# Mutating a minibinder against DNA polymerase III subunit chi

The target was DNA polymerase III subunit chi from Gammaproteobacteria.

Target sequence: MTKVHFHQLQGTSEETIARALQLVCELANEAGKKQHSVLVYCRDATLVKSLEQSLWQHIPSSFLAHSTAADDSAPIFICSGEEPGDYHDMMINLDSDTPSWFSRFEHLAELIYGDEAQVQTKRERFAHYKHLGYPLGFSKVQNLKGAPVLL

Starting minibinder sequence: QSLAERRTELERKMAAAKEKVLKVGPGEYPPGHTEIQRLVYSGDKAKLKKFVAQMRKQYPDNPMYEAFDEALQ

Predicted starting complex, target first:
């Protein structure tokens, strides 16, 4: 059964966007050390470009290889569509919606950030997982290490 | 040398080159960064060297490709 963890980003709406991108980089870097593959779900094309830049520069000493195509078998797949490919270790949800196939993954990281409507949507999603009995955790994300990535 | 070991060695070399440029130069990823990442992950040093050499010719003023080319010598 998928282990779900919610990460609440702190700050203004704009600050939480940058901090969410940093957290994705940190989570993906840690997953890579364990040789786990990562799917990052994001439908916003502008935010995808910002994520690609963050993956390049946020941890200068790391080479966080990614692709936007599932068939490349990259350690990090930025998925904007309905096909998760052969990814099943970790899903990081940068989007406001959660795809129905999240349950194929061993781990799901849900990110709470952005404006009040997005935050409320994620809190309702938390209640949904709790009602269904998923293993569920929650953390408030404090100061991230390294330089912040501004959009 | 296994595929995983070749990949790790290439990742280490390319990350070191990237870090040197990011410390003193522009932060933007270079044109073709997606293909560089794919080639590093494949562990195929020969194809990576060819692609970097092509990109260095196409973008002679980009310090990232100069650093990558030197790291792959």
């Amino acid at each position: 059964m998928t282990k779900v963890h919610f990460h609440q980003l702190q700050g203004t709406s704009e600050e939480t966007i940058a901090r969410a991108l940093q957290l994705v980089c940190e989570l993906a870097n840690e997953a890579g050390k364990k040789q786990h593959s990562v799917l990052v779900y994001c439908r916003d094309a502008t935010l995808v470009k910002s994520l690609e830049q963050s993956l390049w520069q946020h941890i200068p000493s790391s080479f966080l290889a990614h692709s936007t195509a599932a068939d490349d078998s990259a350690p990090i797949f930025i998925c904007s569509g309905e096909e998760p490919g052969d990814y099943h270790d970790m899903m990081i949800n940068l989007d406001s919606d959660t795809p129905s196939w999240f349950s194929r993954f061993e781990h799901l990281a849900e990110l709470i950030y952005g404006d009040e409507a997005q935050v409320q949507t994620k809190r309702e999603r938390f209640a949904h997982y709790k009602h269904l009995g998923y293993p569920l955790g929650f953390s408030k994300v404090q100061n991230l290490k390294g330089a912040p990535v501004l959009l | 040398q296994s595929l995983a070991e070749r990949r790790t060695e290439l990742e280490r070399k390319m990350a070191a080159a990237k870090e040197k440029v990011l410390k003193v130069g522009p932060g933007e990823y270079p044109p073709g960064h997606t293909e560089i990442q794919r080639l590093v992950y494949s562990g195929d040093k020969a194809k990576l060297k060819k692609f970097v050499a092509q990109m260095r010719k196409q973008y002679p003023d980009n310090p990232m490709y100069e650093a990558f080319d030197e790291a792959l010598q």

Every structure and every judgment about binding below came from computation, not measurement.

## Design 1: Pro30Gln

With Pro30Gln in place, the binder was predicted to engage the target less well than the starting design did. Pro30, in the loop between the binder's first two helices, had rested against the target's Trp56, whereas glutamine hardly reached it. Proline offers a compact nonpolar surface to an aromatic ring and also restrains the backbone, so the flexible, polar replacement may have cost both packing and loop rigidity. The mutation was discarded.

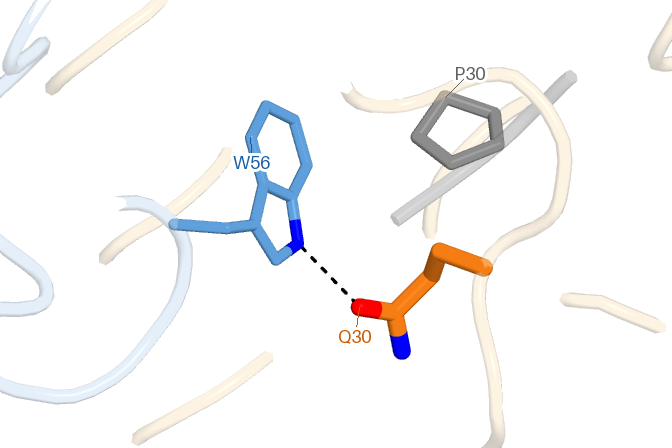
Pro30Gln beside the target's Trp56, with the old side chain in gray, the new one in orange and target residues in blue. Dashes in these pictures mark polar contacts in a single prediction; a bond that most other predictions lack is treated as absent in the text.

## Design 2: His33Lys

The computed verdict on His33Lys was strongly detrimental. His33, in the binder's second helix, had also packed against the target's Trp56. Lysine kept that contact and formed a hydrogen bond to the target's His66, but the binder's Gln37 lost its bond to the His66 backbone. A charged amino group is costly to shield from water, and that cost may have outweighed the new bond. Histidine was retained.

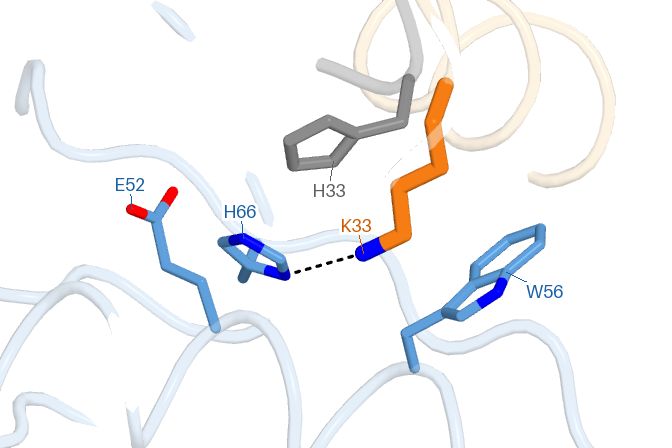
His33Lys with the target's Glu52, Trp56 and His66.

## Design 3: Tyr29Glu

Tyr29Glu sharply lowered the predicted affinity relative to the starting design. From the binder's loop, Tyr29 had lain across Glu52, Gln53 and Trp56 of a target helix, with its backbone hydrogen-bonded to Gln53. Glutamate still touched Gln53 and Trp56 but lost the Glu52 contact and the hydrogen bond. The likely problem was the exchange of a broad ring for a narrower side chain whose negative charge could repel Glu52. Tyrosine stayed.

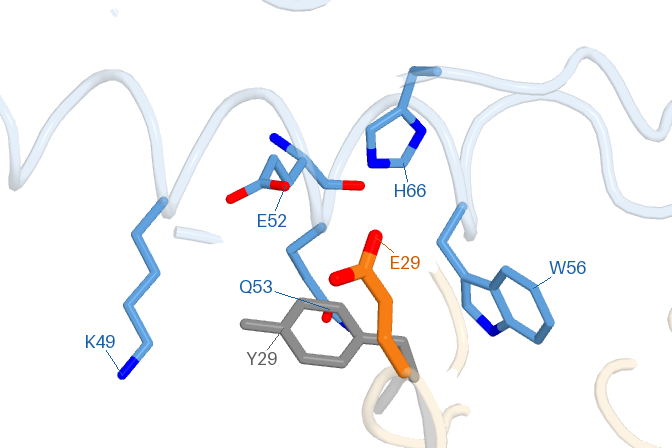
Tyr29Glu with the target's Lys49, Glu52, Gln53, Trp56 and His66.

## Design 4: His33Phe + Phe68Asp

Once His33Phe + Phe68Asp was in the sequence, the expected affinity was much lower. The binder's His33 and Phe68, the latter in its fourth helix, had both touched the target's Trp56. The variant could not be placed reliably on the target, so its contacts were unknown. A carboxylate in place of a hydrophobic ring was a plausible cause, but the two mutations could not be judged separately. Neither was kept.

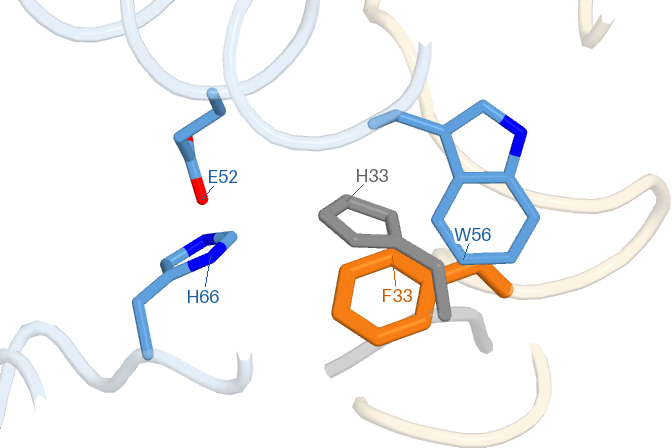
His33Phe with the target's Glu52, Trp56 and His66, the variant overlaid on the earlier design's pose.

## Design 5: Ala15Phe

For Ala15Phe, the prediction was a steep decline from the starting design. Ala15, in the binder's first helix, had sat against Ser62 and Phe63 of a target loop. With phenylalanine, no trustworthy arrangement of the complex emerged. Where a methyl group already reaches the target there may be little spare room, and the ring probably crowded the loop. Alanine remained.

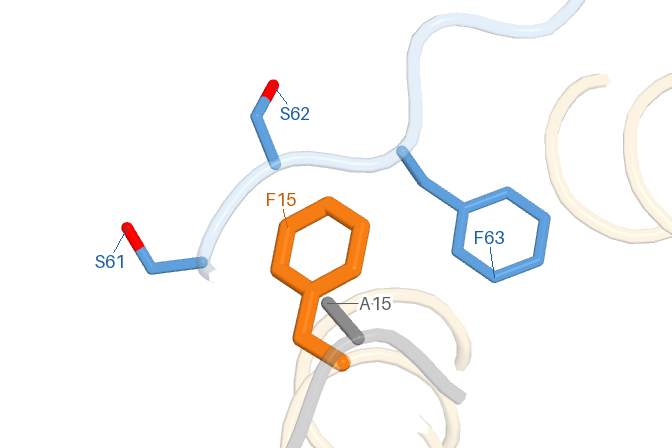
Ala15Phe with the target's Ser61, Ser62 and Phe63.

## Design 6: Glu19Tyr + Tyr29Thr

Carrying Glu19Tyr + Tyr29Thr, the binder was predicted to engage the target far less well than the starting design did. Glu19, in the binder's first helix, had packed against the target's Pro60 and Ser61, while Tyr29 had covered part of the target helix. The variant's position on the target was too uncertain to interpret. Losing the ring at position 29 may have hurt, as with Tyr29Glu, but added bulk at position 19 could also have contributed. Both mutations were dropped.

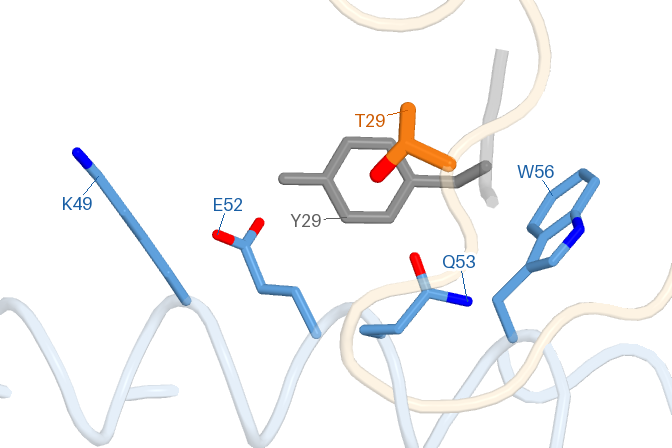
Tyr29Thr with the target's Lys49, Glu52, Gln53 and Trp56, the variant overlaid on the earlier design's pose.

## Design 7: Gln37Ile

Gln37Ile was computed to be detrimental. Gln37, in the binder's second helix, had packed against the target's Phe63 and Ala65 and hydrogen-bonded to both the backbone and the side chain of His66. Isoleucine touched all three residues but could form no side-chain hydrogen bonds. The result suggested that a short, branched hydrocarbon was a poor trade at a site offering polar partners. The starting design remained the best so far.

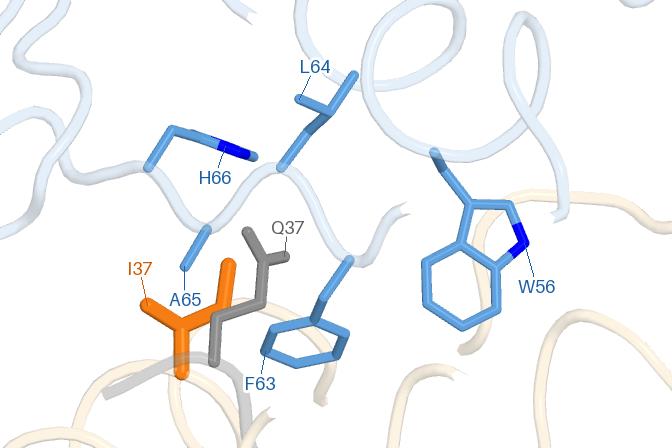
Gln37Ile with the target's Trp56, Phe63, Leu64, Ala65 and His66.

## Design 8: His33Leu

Relative to the starting design, His33Leu raised the predicted affinity. Like histidine, leucine packed against the target's Trp56. Nearby, the binder's Tyr29 lost its backbone hydrogen bond to Gln53, but new bonds linked the binder's Lys18 to the backbone of the target's Ile59, the Glu19 backbone to that of Pro60, and the Glu28 backbone to Trp56.

Leucine can cover a tryptophan without burying a polar or charged group, which may explain why it fared so differently from lysine. His33Leu was carried forward as the best design so far.

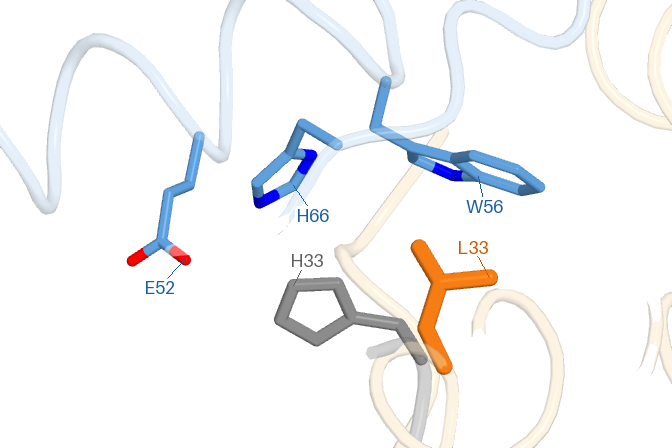
His33Leu with the target's Glu52, Trp56 and His66.

## Design 9: Lys18Gln

With Lys18Gln added, the modelled affinity fell far below that of the best design so far. Lys18, in the binder's first helix, had hydrogen-bonded to the backbone of the target's Trp56, Ile59 and Ser62 while packing against Trp56 and Pro60. Of those bonds, glutamine kept only the one to Trp56, although it added one to Ser61. The binder's neighboring Glu19 also lost its hold on Pro60 and Ser61.

Lysine's charged amino group can donate hydrogen bonds to several carbonyl oxygens at once, a role the shorter, neutral amide apparently could not fill. Lysine was kept.

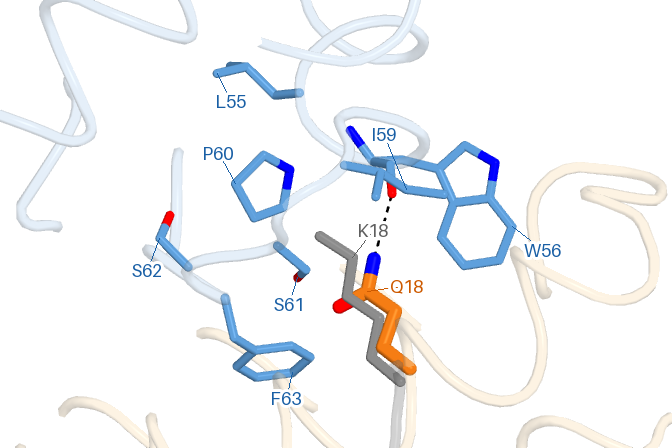
Lys18Gln with the target's Leu55, Trp56, Ile59, Pro60, Ser61, Ser62 and Phe63.

## Design 10: Glu19Leu + Tyr41Lys

The prediction for Glu19Leu + Tyr41Lys was a large decline from the best design so far. The binder's Glu19 had packed against the target's Pro60 and Ser61, with a backbone hydrogen bond to Pro60, whereas leucine only grazed Pro60. Tyr41, in the binder's second helix, had rested on the target's Ala74 and Pro75, where lysine found no lasting partner. The binder's Ala15 also came away from Ser62 and Phe63. Both mutated sites lost contacts, so neither could be blamed alone, and neither mutation was kept.

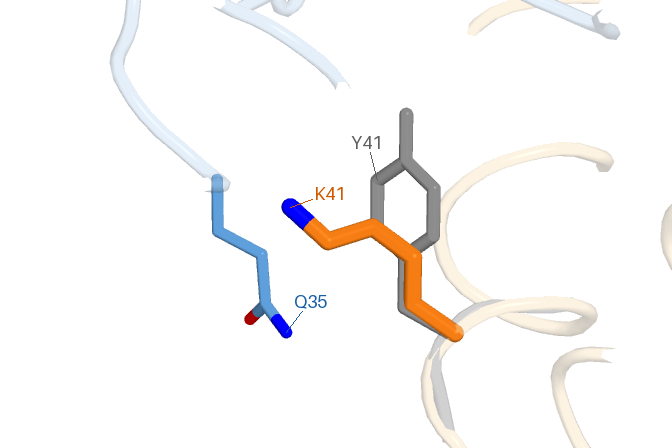
Tyr41Lys with the target's Gln35, the old binder overlaid on the new pose.

## Design 11: Glu11Leu + Gln37Tyr

With Glu11Leu + Gln37Tyr in place, the target was predicted to be engaged about as well as by the best design so far. Glu11, in the binder's first helix, had only brushed the target's Phe63 and Pro75, and leucine now packed against Phe63. Tyrosine at position 37 kept glutamine's contacts with Phe63 and Ala65 and also reached the target's Leu64 and His66. However, the binder's Ala15 lost touch with Ser62 and Phe63, so gains and losses may have cancelled. The pair was not adopted.

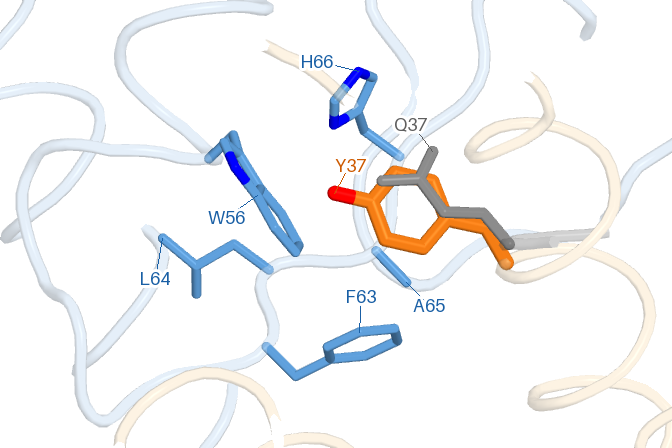
Gln37Tyr with the target's Trp56, Phe63, Leu64, Ala65 and His66.

## Design 12: Phe68His

The computed verdict on Phe68His was severely detrimental. In the best design so far, the binder's Phe68 lay against the target's Phe63. With histidine, the complex could not be modelled with confidence. A smaller, more polar ring may have weakened this hydrophobic contact or the binder's own core, a reading consistent with the earlier design containing Phe68Asp. Phenylalanine stayed.

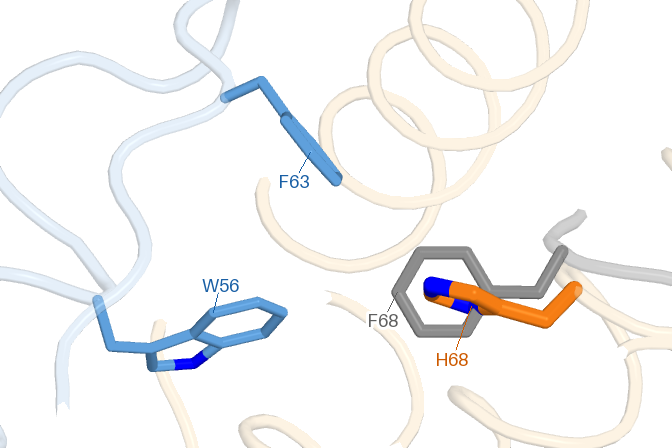
Phe68His with the target's Trp56 and Phe63.

## Design 13: Gln37Tyr

Gln37Tyr alone raised the predicted affinity above that of the best design so far. Glutamine had packed against the target's Phe63 and Ala65. Tyrosine kept these contacts, added His66 and hydrogen-bonded to the Phe63 backbone. Elsewhere, the binder's Tyr29 gained a hydrogen bond to the target's His66, while the binder's Arg38 lost its salt bridge to the target's Asp72.

Unlike isoleucine, tyrosine combined a broad packing surface with a polar tip, which probably suited this stretch of loop. The comparison with Design 11 also implied that Glu11Leu had offset the benefit. Gln37Tyr joined His33Leu in the best design so far.

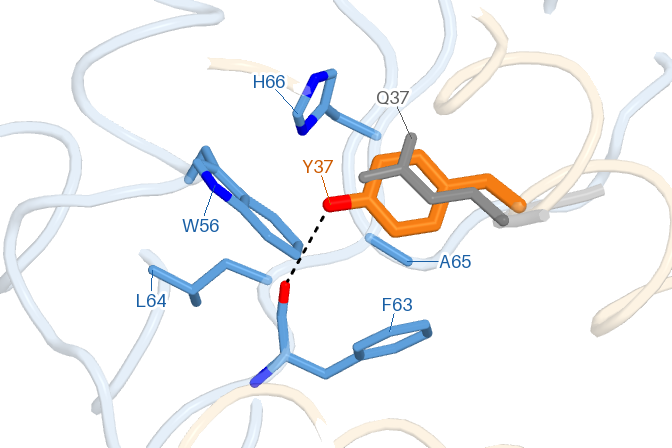
Gln37Tyr with the target's Trp56, Phe63, Leu64, Ala65 and His66.

## Design 14: Tyr41Lys

Once Tyr41Lys was introduced by itself, the expected affinity was far lower than that of the best design so far. The binder's Tyr41 had spread over the target's Ala65, Ser73, Ala74 and Pro75, but lysine made no persistent contact. The binder's Glu11 and Ala15 also lost touch with the target's Phe63. This largely nonpolar patch appeared to favor a ring over a flexible, charged chain, and the same loss could have accounted for much of the decline in Design 10. The mutation was rejected.

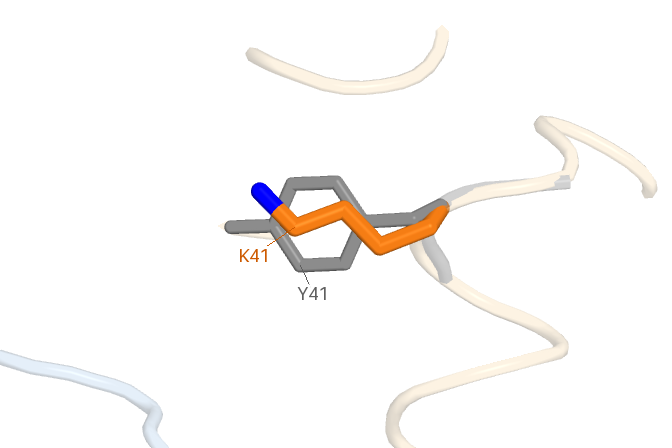
Tyr41Lys with the old binder overlaid on the new pose and no target residue near enough to be drawn.

## Design 15: Leu22Ala

For Leu22Ala, the prediction was a marked decline from the best design so far. Leu22, in the binder's first helix, had bridged the target's Trp56 and Pro60. Alanine reached only Pro60, and the binder's Lys18 lost its own packing against that proline. Shortening the side chain probably left a gap beside the tryptophan that hydrogen bonds gained elsewhere did not make up for. Leucine was retained.

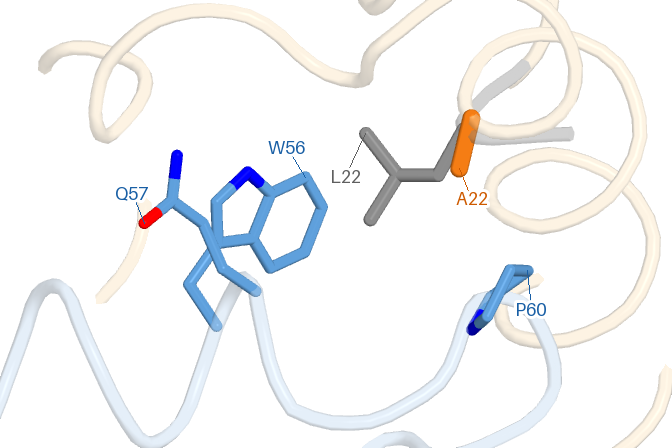
Leu22Ala with the target's Trp56, Gln57 and Pro60.

## Design 16: Glu11Met + Tyr41Phe

With Glu11Met + Tyr41Phe in place, the binder was predicted to engage the target better than the best design so far did. Glutamate at position 11 had touched the target's Phe63, and methionine reached Ala65 as well. Phenylalanine at position 41 kept tyrosine's contacts with Ala65, Ala74 and Pro75 and exchanged Ser73 for His66 and Asp72. New hydrogen bonds included those from the binder's Arg7 to the target's Ser73 backbone and from the binder's Lys18 to Ser62, although Tyr29 lost its bond to His66.

Unbranched methionine may have fitted more easily than leucine had, while phenylalanine preserved the ring that lysine lacked. Neither mutation was tested alone, so the gain belonged to the pair, and both were kept.

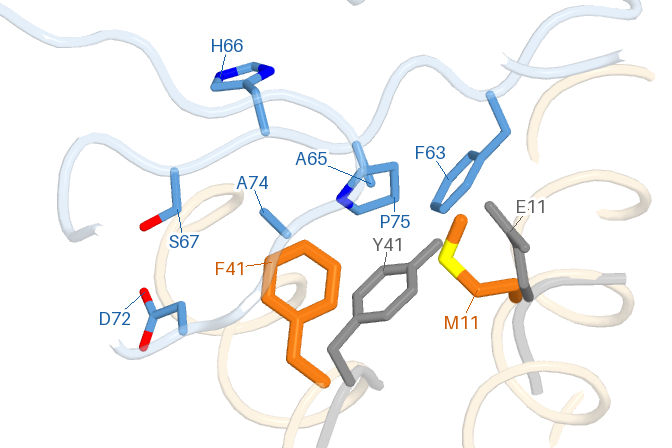
Glu11Met + Tyr41Phe with the target's Phe63, Ala65, His66, Ser67, Asp72, Ala74 and Pro75.

## The final design

The best design overall carried Glu11Met + His33Leu + Gln37Tyr + Tyr41Phe. It was predicted to bind far better than the starting design, and its interface was modelled with confidence.

Final minibinder sequence: QSLAERRTELMRKMAAAKEKVLKVGPGEYPPGLTEIYRLVFSGDKAKLKKFVAQMRKQYPDNPMYEAFDEALQ

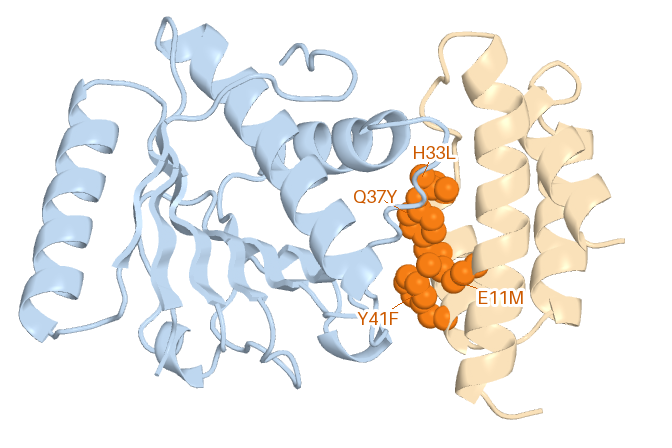
The final complex, with the target in pale blue, the binder in pale orange and side chains that differ from the start as orange spheres.

## What this target wants from a binder

The predictions favored nonpolar cover for the target's Trp56 and Phe63. Around Trp56, the binder did best with leucines at positions 22 and 33, tyrosine at 29 and proline at 30, supported by Met64 and Phe68. Phe63 was met by the binder's Met11, Met14, Tyr37 and a small residue, alanine, at 15. An aromatic ring at binder position 41 suited the patch formed by the target's Ala65, Ala74 and Pro75.

Polar groups were favored where they had well-placed partners. The binder's Lys18 tied together the target backbone at Trp56, Ile59 and Ser62, and position 37 did best with a ring that could also hydrogen-bond. The predictions argued against charge at binder positions 29, 33 and 41, polar replacements at 30 and 68, bulk at 15, and shorter side chains at 18 and 22.